Q: One lysine on the target, a bacterial four-helix bundle protein, meets a leucine, a phenylalanine and a glutamate of the starting nanobody.
The target's sequence is MKLNSYKELIVWQKSIELVNEIYGLSSQMQRAAVIIPSNIAEGYRRNHRAEFIQFLAIAISSAAELETQLIICKQQYTDIDYSKAEALLDEIQRMLYVMISKLKDK
The nanobody starts as QVQLQESGGGLVQAGGSLRLSCAASGSIFTIYDYGWYRQAPGKQRELLASILSAGMIFYADSVKDRFTISRDNAKNTVYLQINSLKPEDTAVYYCNSEYYGRYSPPLEYWGQGTQVTVSS

In silico complex, binder last:
């Protein structure tokens, strides 16, 4: 089944939600968060499997960067609840891993 | 523990269509990836289509223009529409679900299968 747009991908929708959860934090974290849905969308729009994998790899790398930044923030700002952002980020990383694996399998 | 129950198989004439259903229970439906497989007598089990929790859909080349996978989250059910059936499509069709956690072994569940028989 062909999707009408990358906006129909659940992983893209959840990565937009993550950006909203990160909004208002450091500019470094905002930049890392925005890279995730941006690269999912760009890779999907290329409509070419090898290029899509490359863009998804960038997205998952940025997710790991943001995860590291969240760990650091939790140590410094113990009064802020990051649990929703953490749950979204975990789910997004799991989804991206499976997508890359399936795309590589043909 | 996920339980999967296939239905919708049967005997059909060549050129006909069937819609197979896979009802899932026992866990959160939306976090799992689902697939349809088939196994003809004397042959290896073959992946036909996958629908990921991420929203991506994959088809085997042998069926990509004839089969359509979909899911209904409200009914916890995955479907396989199988069109333009040929005698070569005769097999037991299996539903599979998988969950790939980041820190645990993958979880994998299978249904008992539903027979599809295509007569000429």
What is the evidence?

A: All structures and binding effects here are computed, not measured. That lysine is Lys102; numbering runs sequentially along each chain, without antibody conventions.

Q: What does L52D/Y100T do to the binder?

A: In CDR2, Leu52 rests against the target's Val98, Met99 and Lys102; in CDR3, Tyr100 also meets that valine. The predicted effect is strongly negative. No reliable pose emerges, perhaps because both replacements withdraw hydrophobic cover from the valine.

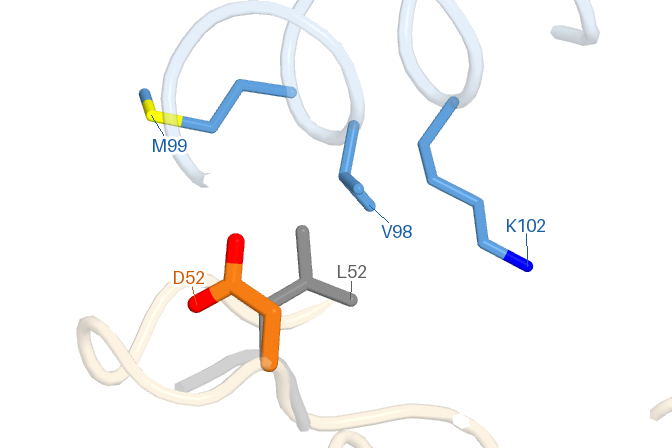
L52D overlaid on the earlier pose, with the old side chain gray, the new orange, and target Val98, Met99 and Lys102 blue. Here and below, any dashes link polar atoms that lie close in one sampled model; the discussion ignores those that don't recur across predictions.

Q: And G55Y/I57L?

A: In CDR2, Gly55 grazes the target's Leu3, Leu9 and Ile10, and Ile57 grazes its Met1. The variant is expected to be a much weaker binder. Its placement is uncertain; tyrosine may not fit where glycine does.

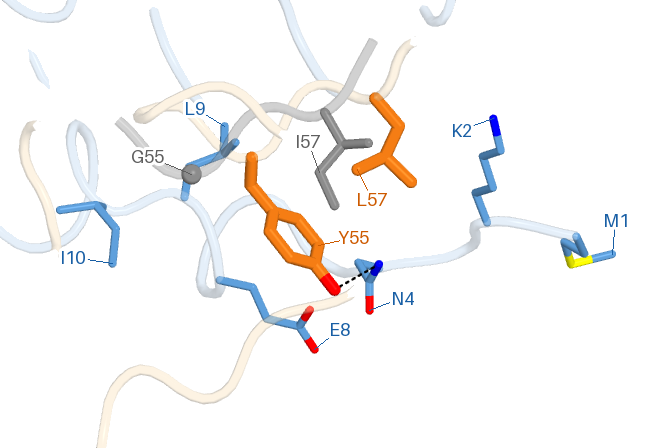
G55Y/I57L near target Met1, Leu9 and Ile10.

Q: What about L52T alone?

A: This replaces the leucine lying against target Val98, Met99 and Lys102. It is predicted to be highly deleterious, leaving no dependable pose. Threonine is probably too short and polar for that patch.

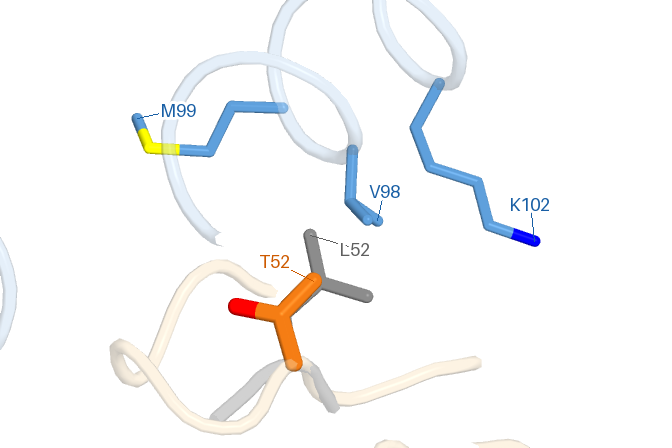
L52T overlaid on the earlier pose, beside target Val98, Met99 and Lys102.

Q: How does Y99P/R102K fare?

A: In CDR3, Tyr99 leans on target Arg94, while Arg102 forms salt bridges with the target's Glu67 and Asp90 and a hydrogen bond with its Gln93. The pair is computed to be very unfavorable, and docking is unresolved. Proline may distort the loop, and lysine keeps the charge but offers fewer hydrogen bonds.

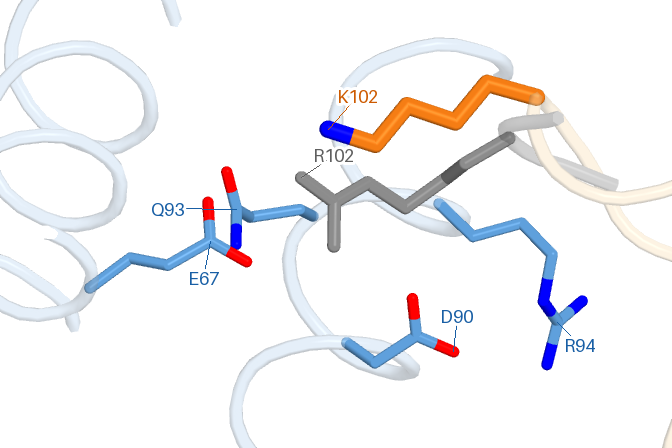
R102K overlaid on the earlier pose, near target Glu67, Asp90 and Gln93.

Q: What happens with D33V/L52T?

A: Asp33, in CDR1, brushes target Val98, part of the patch under the binder's Leu52. A far weaker binder is expected, without a settled pose. L52T does that alone, so the valine's own effect is unknown.

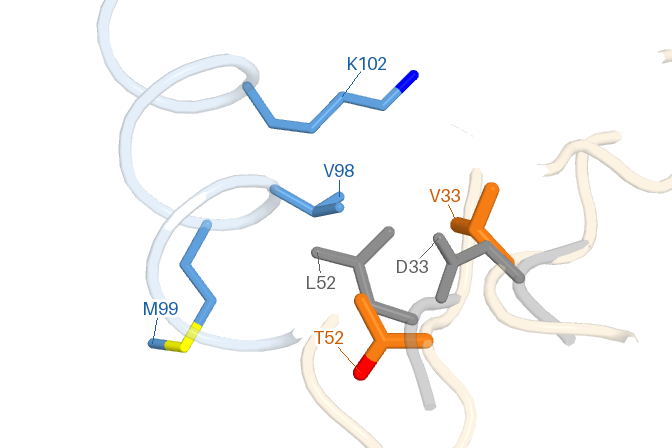
L52T/D33V overlaid on the earlier pose, by target Val98, Met99 and Lys102.

Q: And S53R/A54S, in CDR2?

A: Ser53 lightly touches target Ile10, Arg94 and Met95. Ala54 makes backbone-to-backbone hydrogen bonds with target Ile10 and Val11, nestling against Val11, Met95 and Met99. The predicted effect is sharply negative. No clear pose results; arginine may crowd the site, or serine's hydroxyl may suit its oily surroundings poorly.

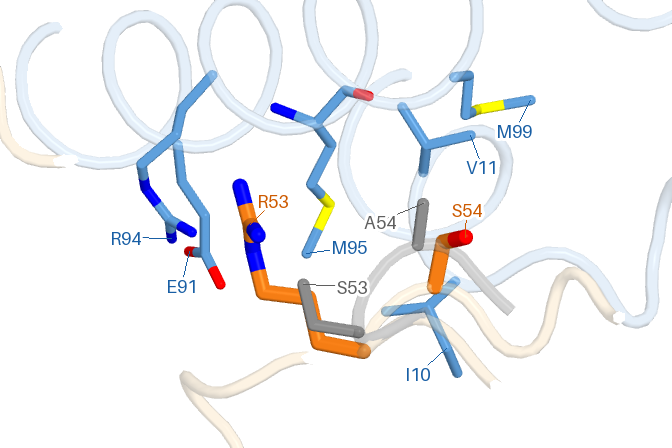
A54S/S53R overlaid on the earlier pose, near target Ile10, Val11, Arg94 and Met95.

Q: What of M56L/P106K?

A: Met56, in CDR2, contacts target Leu9, Phe52 and Met99; the binder's Pro106, in CDR3, has no lasting contact. This is predicted to be beneficial and becomes the best design so far. Leu56 meets target Phe52 and Leu103, while the new lysine finds no steady partner. Leucine may fit this hydrophobic cluster better, though neither mutation is isolated.

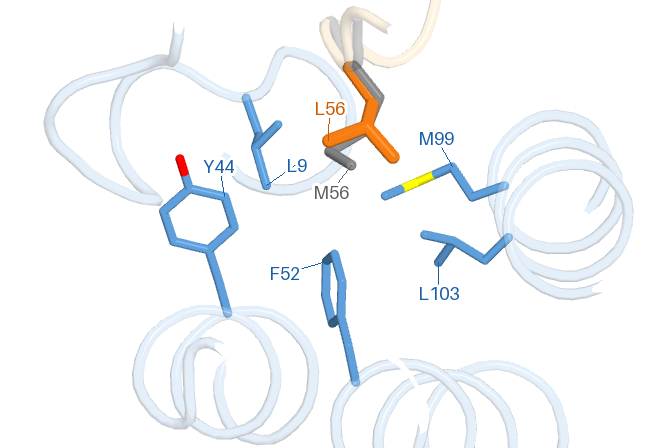
M56L among target Leu9, Phe52, Met99 and Leu103.

Q: On that background, what does F58V/R102T do?

A: Phe58, in CDR2, lies against target Lys102 and Leu103, and the binder's Arg102 bridges to target Glu67 and Asp90. The variant is computed to be highly unfavorable. Val58 only skims target Arg49 and Lys102, Thr102 keeps just a hydrogen bond to target Asp90, and Leu56 leaves target Phe52. Both replacements may be too short.

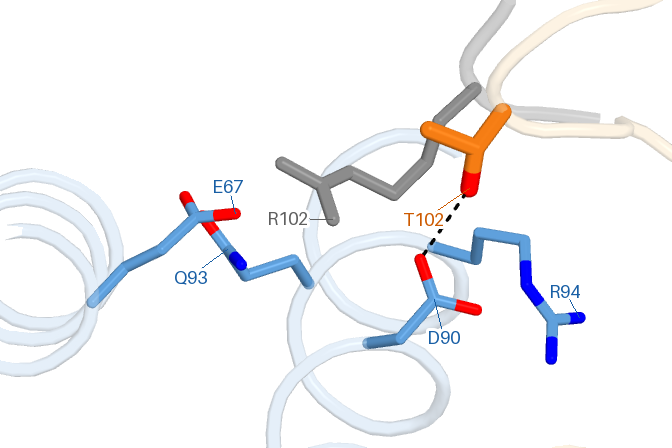
R102T near target Glu67, Asp90, Gln93 and Arg94.

Q: And D33N/G101D?

A: The binder's Asp33 and CDR3 Gly101 make glancing contacts with target Val98 and Arg94, respectively. The pair is predicted to be severely deleterious, with no trustworthy pose. Such faint contacts don't explain it, though the loop may need glycine's flexibility.

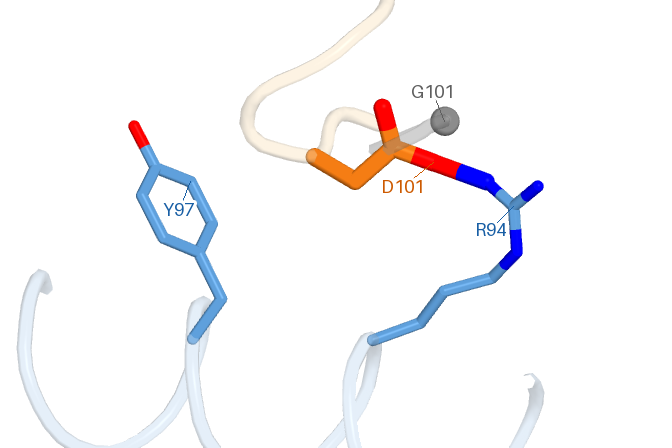
G101D beside target Arg94 and Tyr97.

Q: How about S53V/G55D?

A: Ser53 grazes target Ile10 and Met95, and Gly55 grazes target Leu3, Leu9 and Ile10. Much weaker binding is expected, and the pose is undetermined. Both flank the binder's Ala54, so added bulk might disturb its backbone pairing.

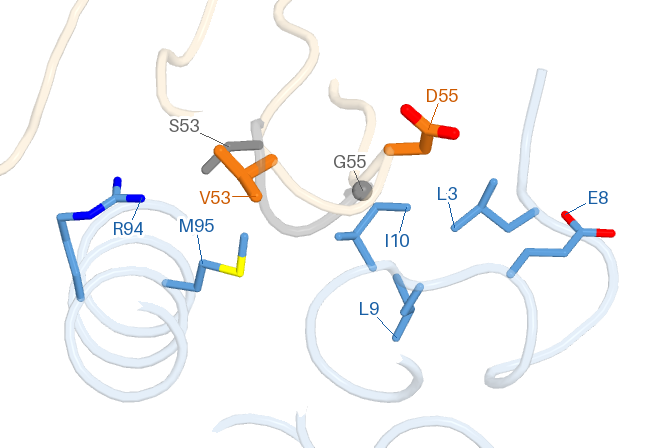
S53V/G55D overlaid on the earlier pose, near target Leu9, Ile10 and Met95.

Q: What does F58D/Y103I give?

A: Phe58 covers target Lys102 and Leu103, while CDR3 Tyr103 just reaches target Glu67. The predicted effect is negative. Asp58 gains a salt bridge to target Lys106 and the binder's Tyr59 meets target Met1, but Ile103 has no steady partner and Leu56 loses target Phe52. An exposed charge pair may not repay the lost packing.

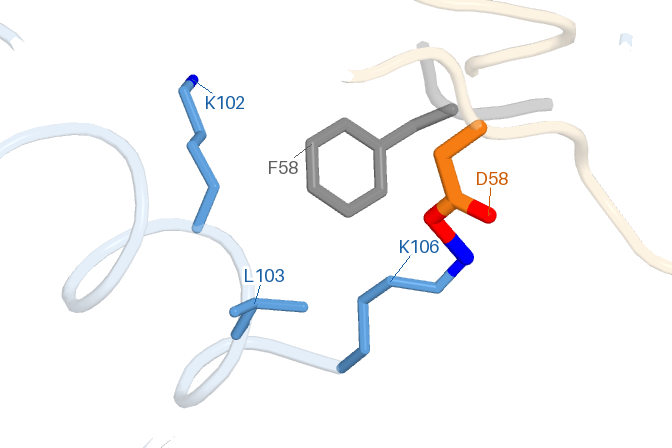
F58D with target Lys102, Leu103 and Lys106.

Q: And S53W by itself?

A: The serine sits at the edge of target Ile10 and Met95. Its replacement is computed to be very unfavorable and yields no credible pose. There is probably no room for tryptophan.

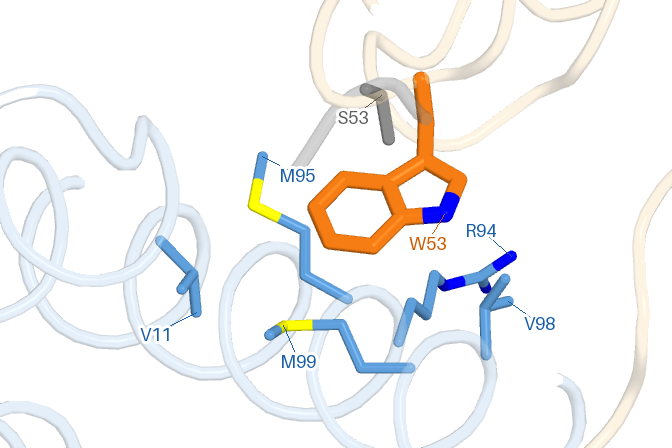
S53W near target Val11, Arg94, Met95 and Val98.

Q: What about L52E?

A: Leu52 still sits against target Val98, Met99 and Lys102. Glutamate is predicted to be strongly deleterious, and the complex is ill-defined. Despite the nearby lysine, burying a charge against valine and methionine is likely costly.

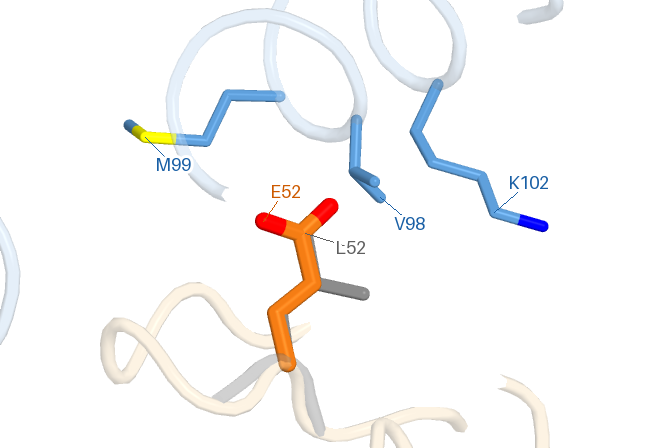
L52E overlaid on the earlier pose, against target Val98, Met99 and Lys102.

Q: How does I31T/L52I compare?

A: Ile31, in CDR1, brushes target Arg94, and Leu52 has the same three partners. The pair is predicted to be neutral and is not kept. Ile52 retains all three, plausibly by staying hydrophobic, and Thr31 grazes target Glu91. However, Leu56 loses target Phe52, and the binder's Glu98 loses its salt bridge to target Lys102.

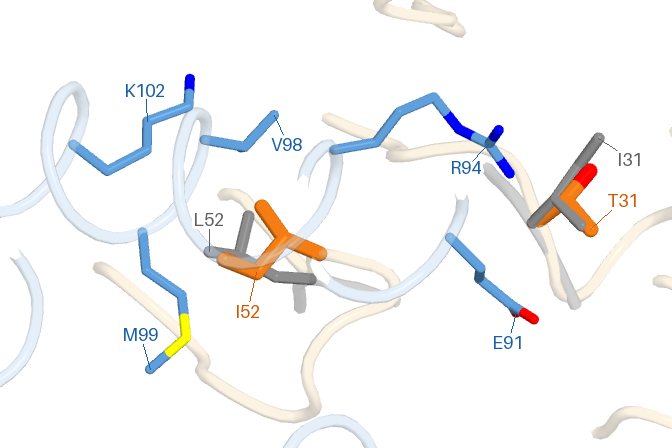
L52I/I31T near target Glu91, Val98, Met99 and Lys102.

Q: And I31L?

A: Ile31 has only that light contact with target Arg94. Predicted binding is essentially unchanged, so isoleucine stays. Leucine skims target Glu91 and Arg94, suggesting a peripheral position.

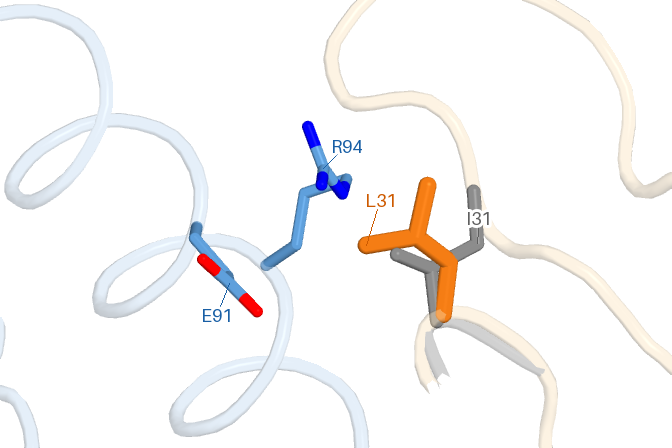
I31L beside target Glu91 and Arg94.

Q: What does F58L do?

A: It removes the ring lying on target Lys102 and Leu103. The variant is expected to be a stronger binder and becomes the best design so far. Leu58 packs only against the lysine. It may keep the nonpolar reach that valine and aspartate lack, with less bulk than phenylalanine.

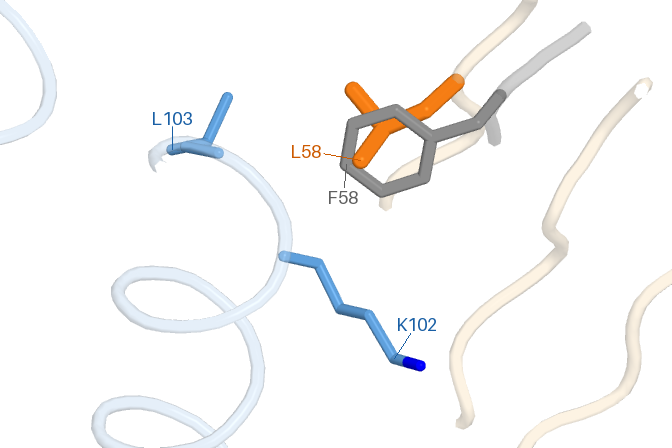
F58L next to target Lys102 and Leu103.

Q: And I57F/S104T on top of that?

A: Neither Ile57 nor CDR3 Ser104 now touches the target consistently. The predicted effect is positive, and both mutations are carried forward. Phe57 settles on target Met1 and Leu3, while Thr104 has no steady contact. The binder's Tyr59 hydrogen-bonds to that methionine's backbone, and target Arg94 gains a salt bridge from Asp33 and a hydrogen bond from Ser53. The binder's Arg102 gives up its salt bridges and hydrogen bond. The new aromatic packing may drive the gain, but it is not tested alone.

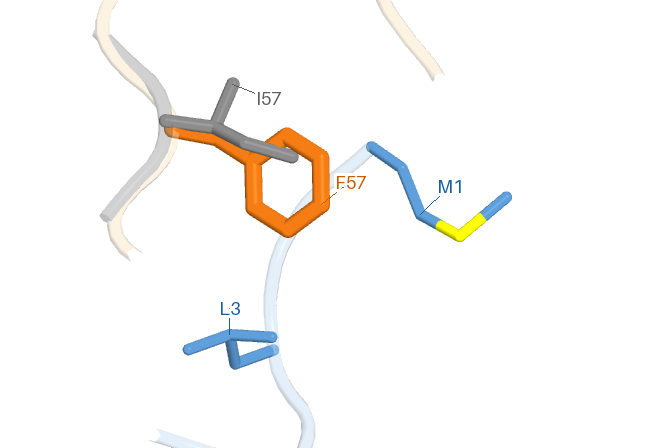
I57F against target Met1 and Leu3.

Q: What does L52I do in this setting?

A: Leu52 again contacts target Val98, Met99 and Lys102. The mutation is computed to be strongly unfavorable. Ile52 misses the lysine, and the binder's Asp33 and Tyr100 lose their bonds to target Arg94. Tyr100 also leaves target Tyr97, although the binder's Arg102 regains its salt bridges. Given the earlier neutral pair, tolerance for isoleucine's branching seems to depend on the surrounding residues.

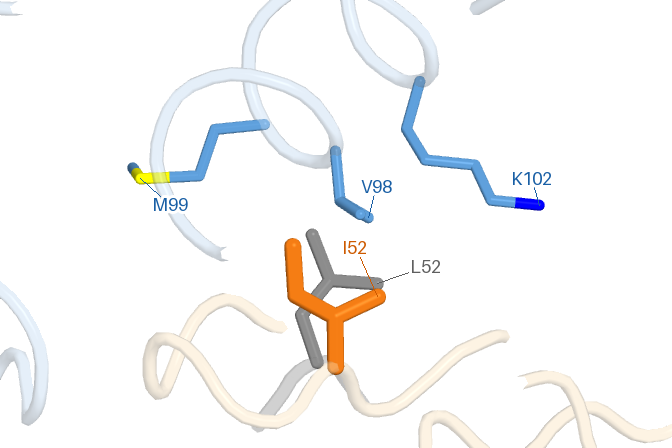
L52I beside target Val98, Met99 and Lys102.

Q: And A54L/G101W?

A: Ala54 pairs its backbone with target Ile10 and Val11, tucked against Met95 and Met99 of the target; Gly101 grazes target Arg94 and Tyr97. A far weaker binder is expected, with no convincing pose. Either enlargement could cause a clash.

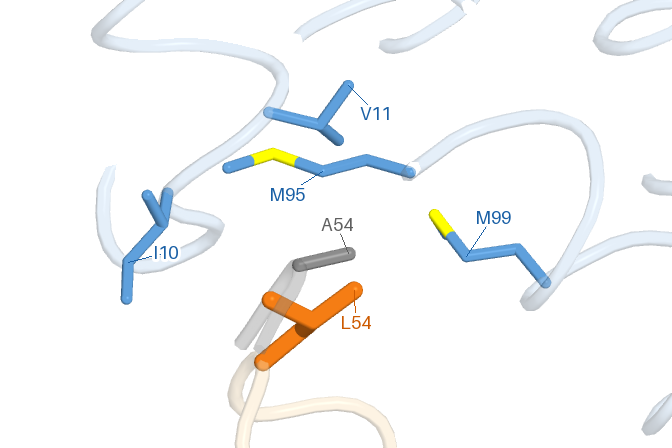
A54L among target Ile10, Val11, Met95 and Met99.

Q: Which design is best overall?

A: The one carrying M56L/I57F/F58L/S104T/P106K, which is expected to be a much stronger binder than the start and has a confidently modelled interface.
Its sequence is QVQLQESGGGLVQAGGSLRLSCAASGSIFTIYDYGWYRQAPGKQRELLASILSAGLFLYADSVKDRFTISRDNAKNTVYLQINSLKPEDTAVYYCNSEYYGRYTPKLEYWGQGTQVTVSS

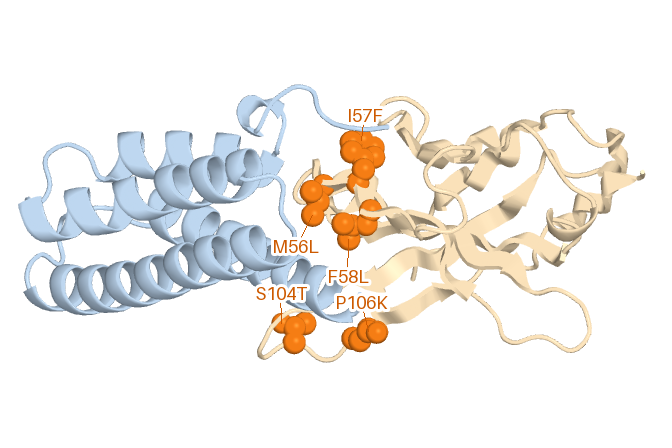
The final complex, with the target pale blue, the binder pale orange and the mutated side chains as orange spheres.

Q: What does this target want from a binder?

A: The predictions favor a closely fitted, hydrophobic CDR2. That means Leu52 on target Val98, Met99 and Lys102, and a small Ala54 pairing its backbone with target Ile10 and Val11, flanked by Ser53 and Gly55. They also favor Leu56 by target Phe52 and Leu103, aromatic Phe57 on target Met1 and Leu3, and Leu58 along target Lys102.

Around this core, the binder's Asp33 and Glu98 offer negative charges to target Arg94 and Lys102, respectively, while its Tyr99 and Tyr100 pack along the same helix. The salt bridges of the binder's Arg102 appear dispensable in the final arrangement.

The predictions disfavor polar or charged residues at binder position 52, isoleucine there in the final design, and bulk at 53. With less certainty, because those mutations come in pairs, they also disfavor short side chains at 58 and larger ones at 54, 55 and 101.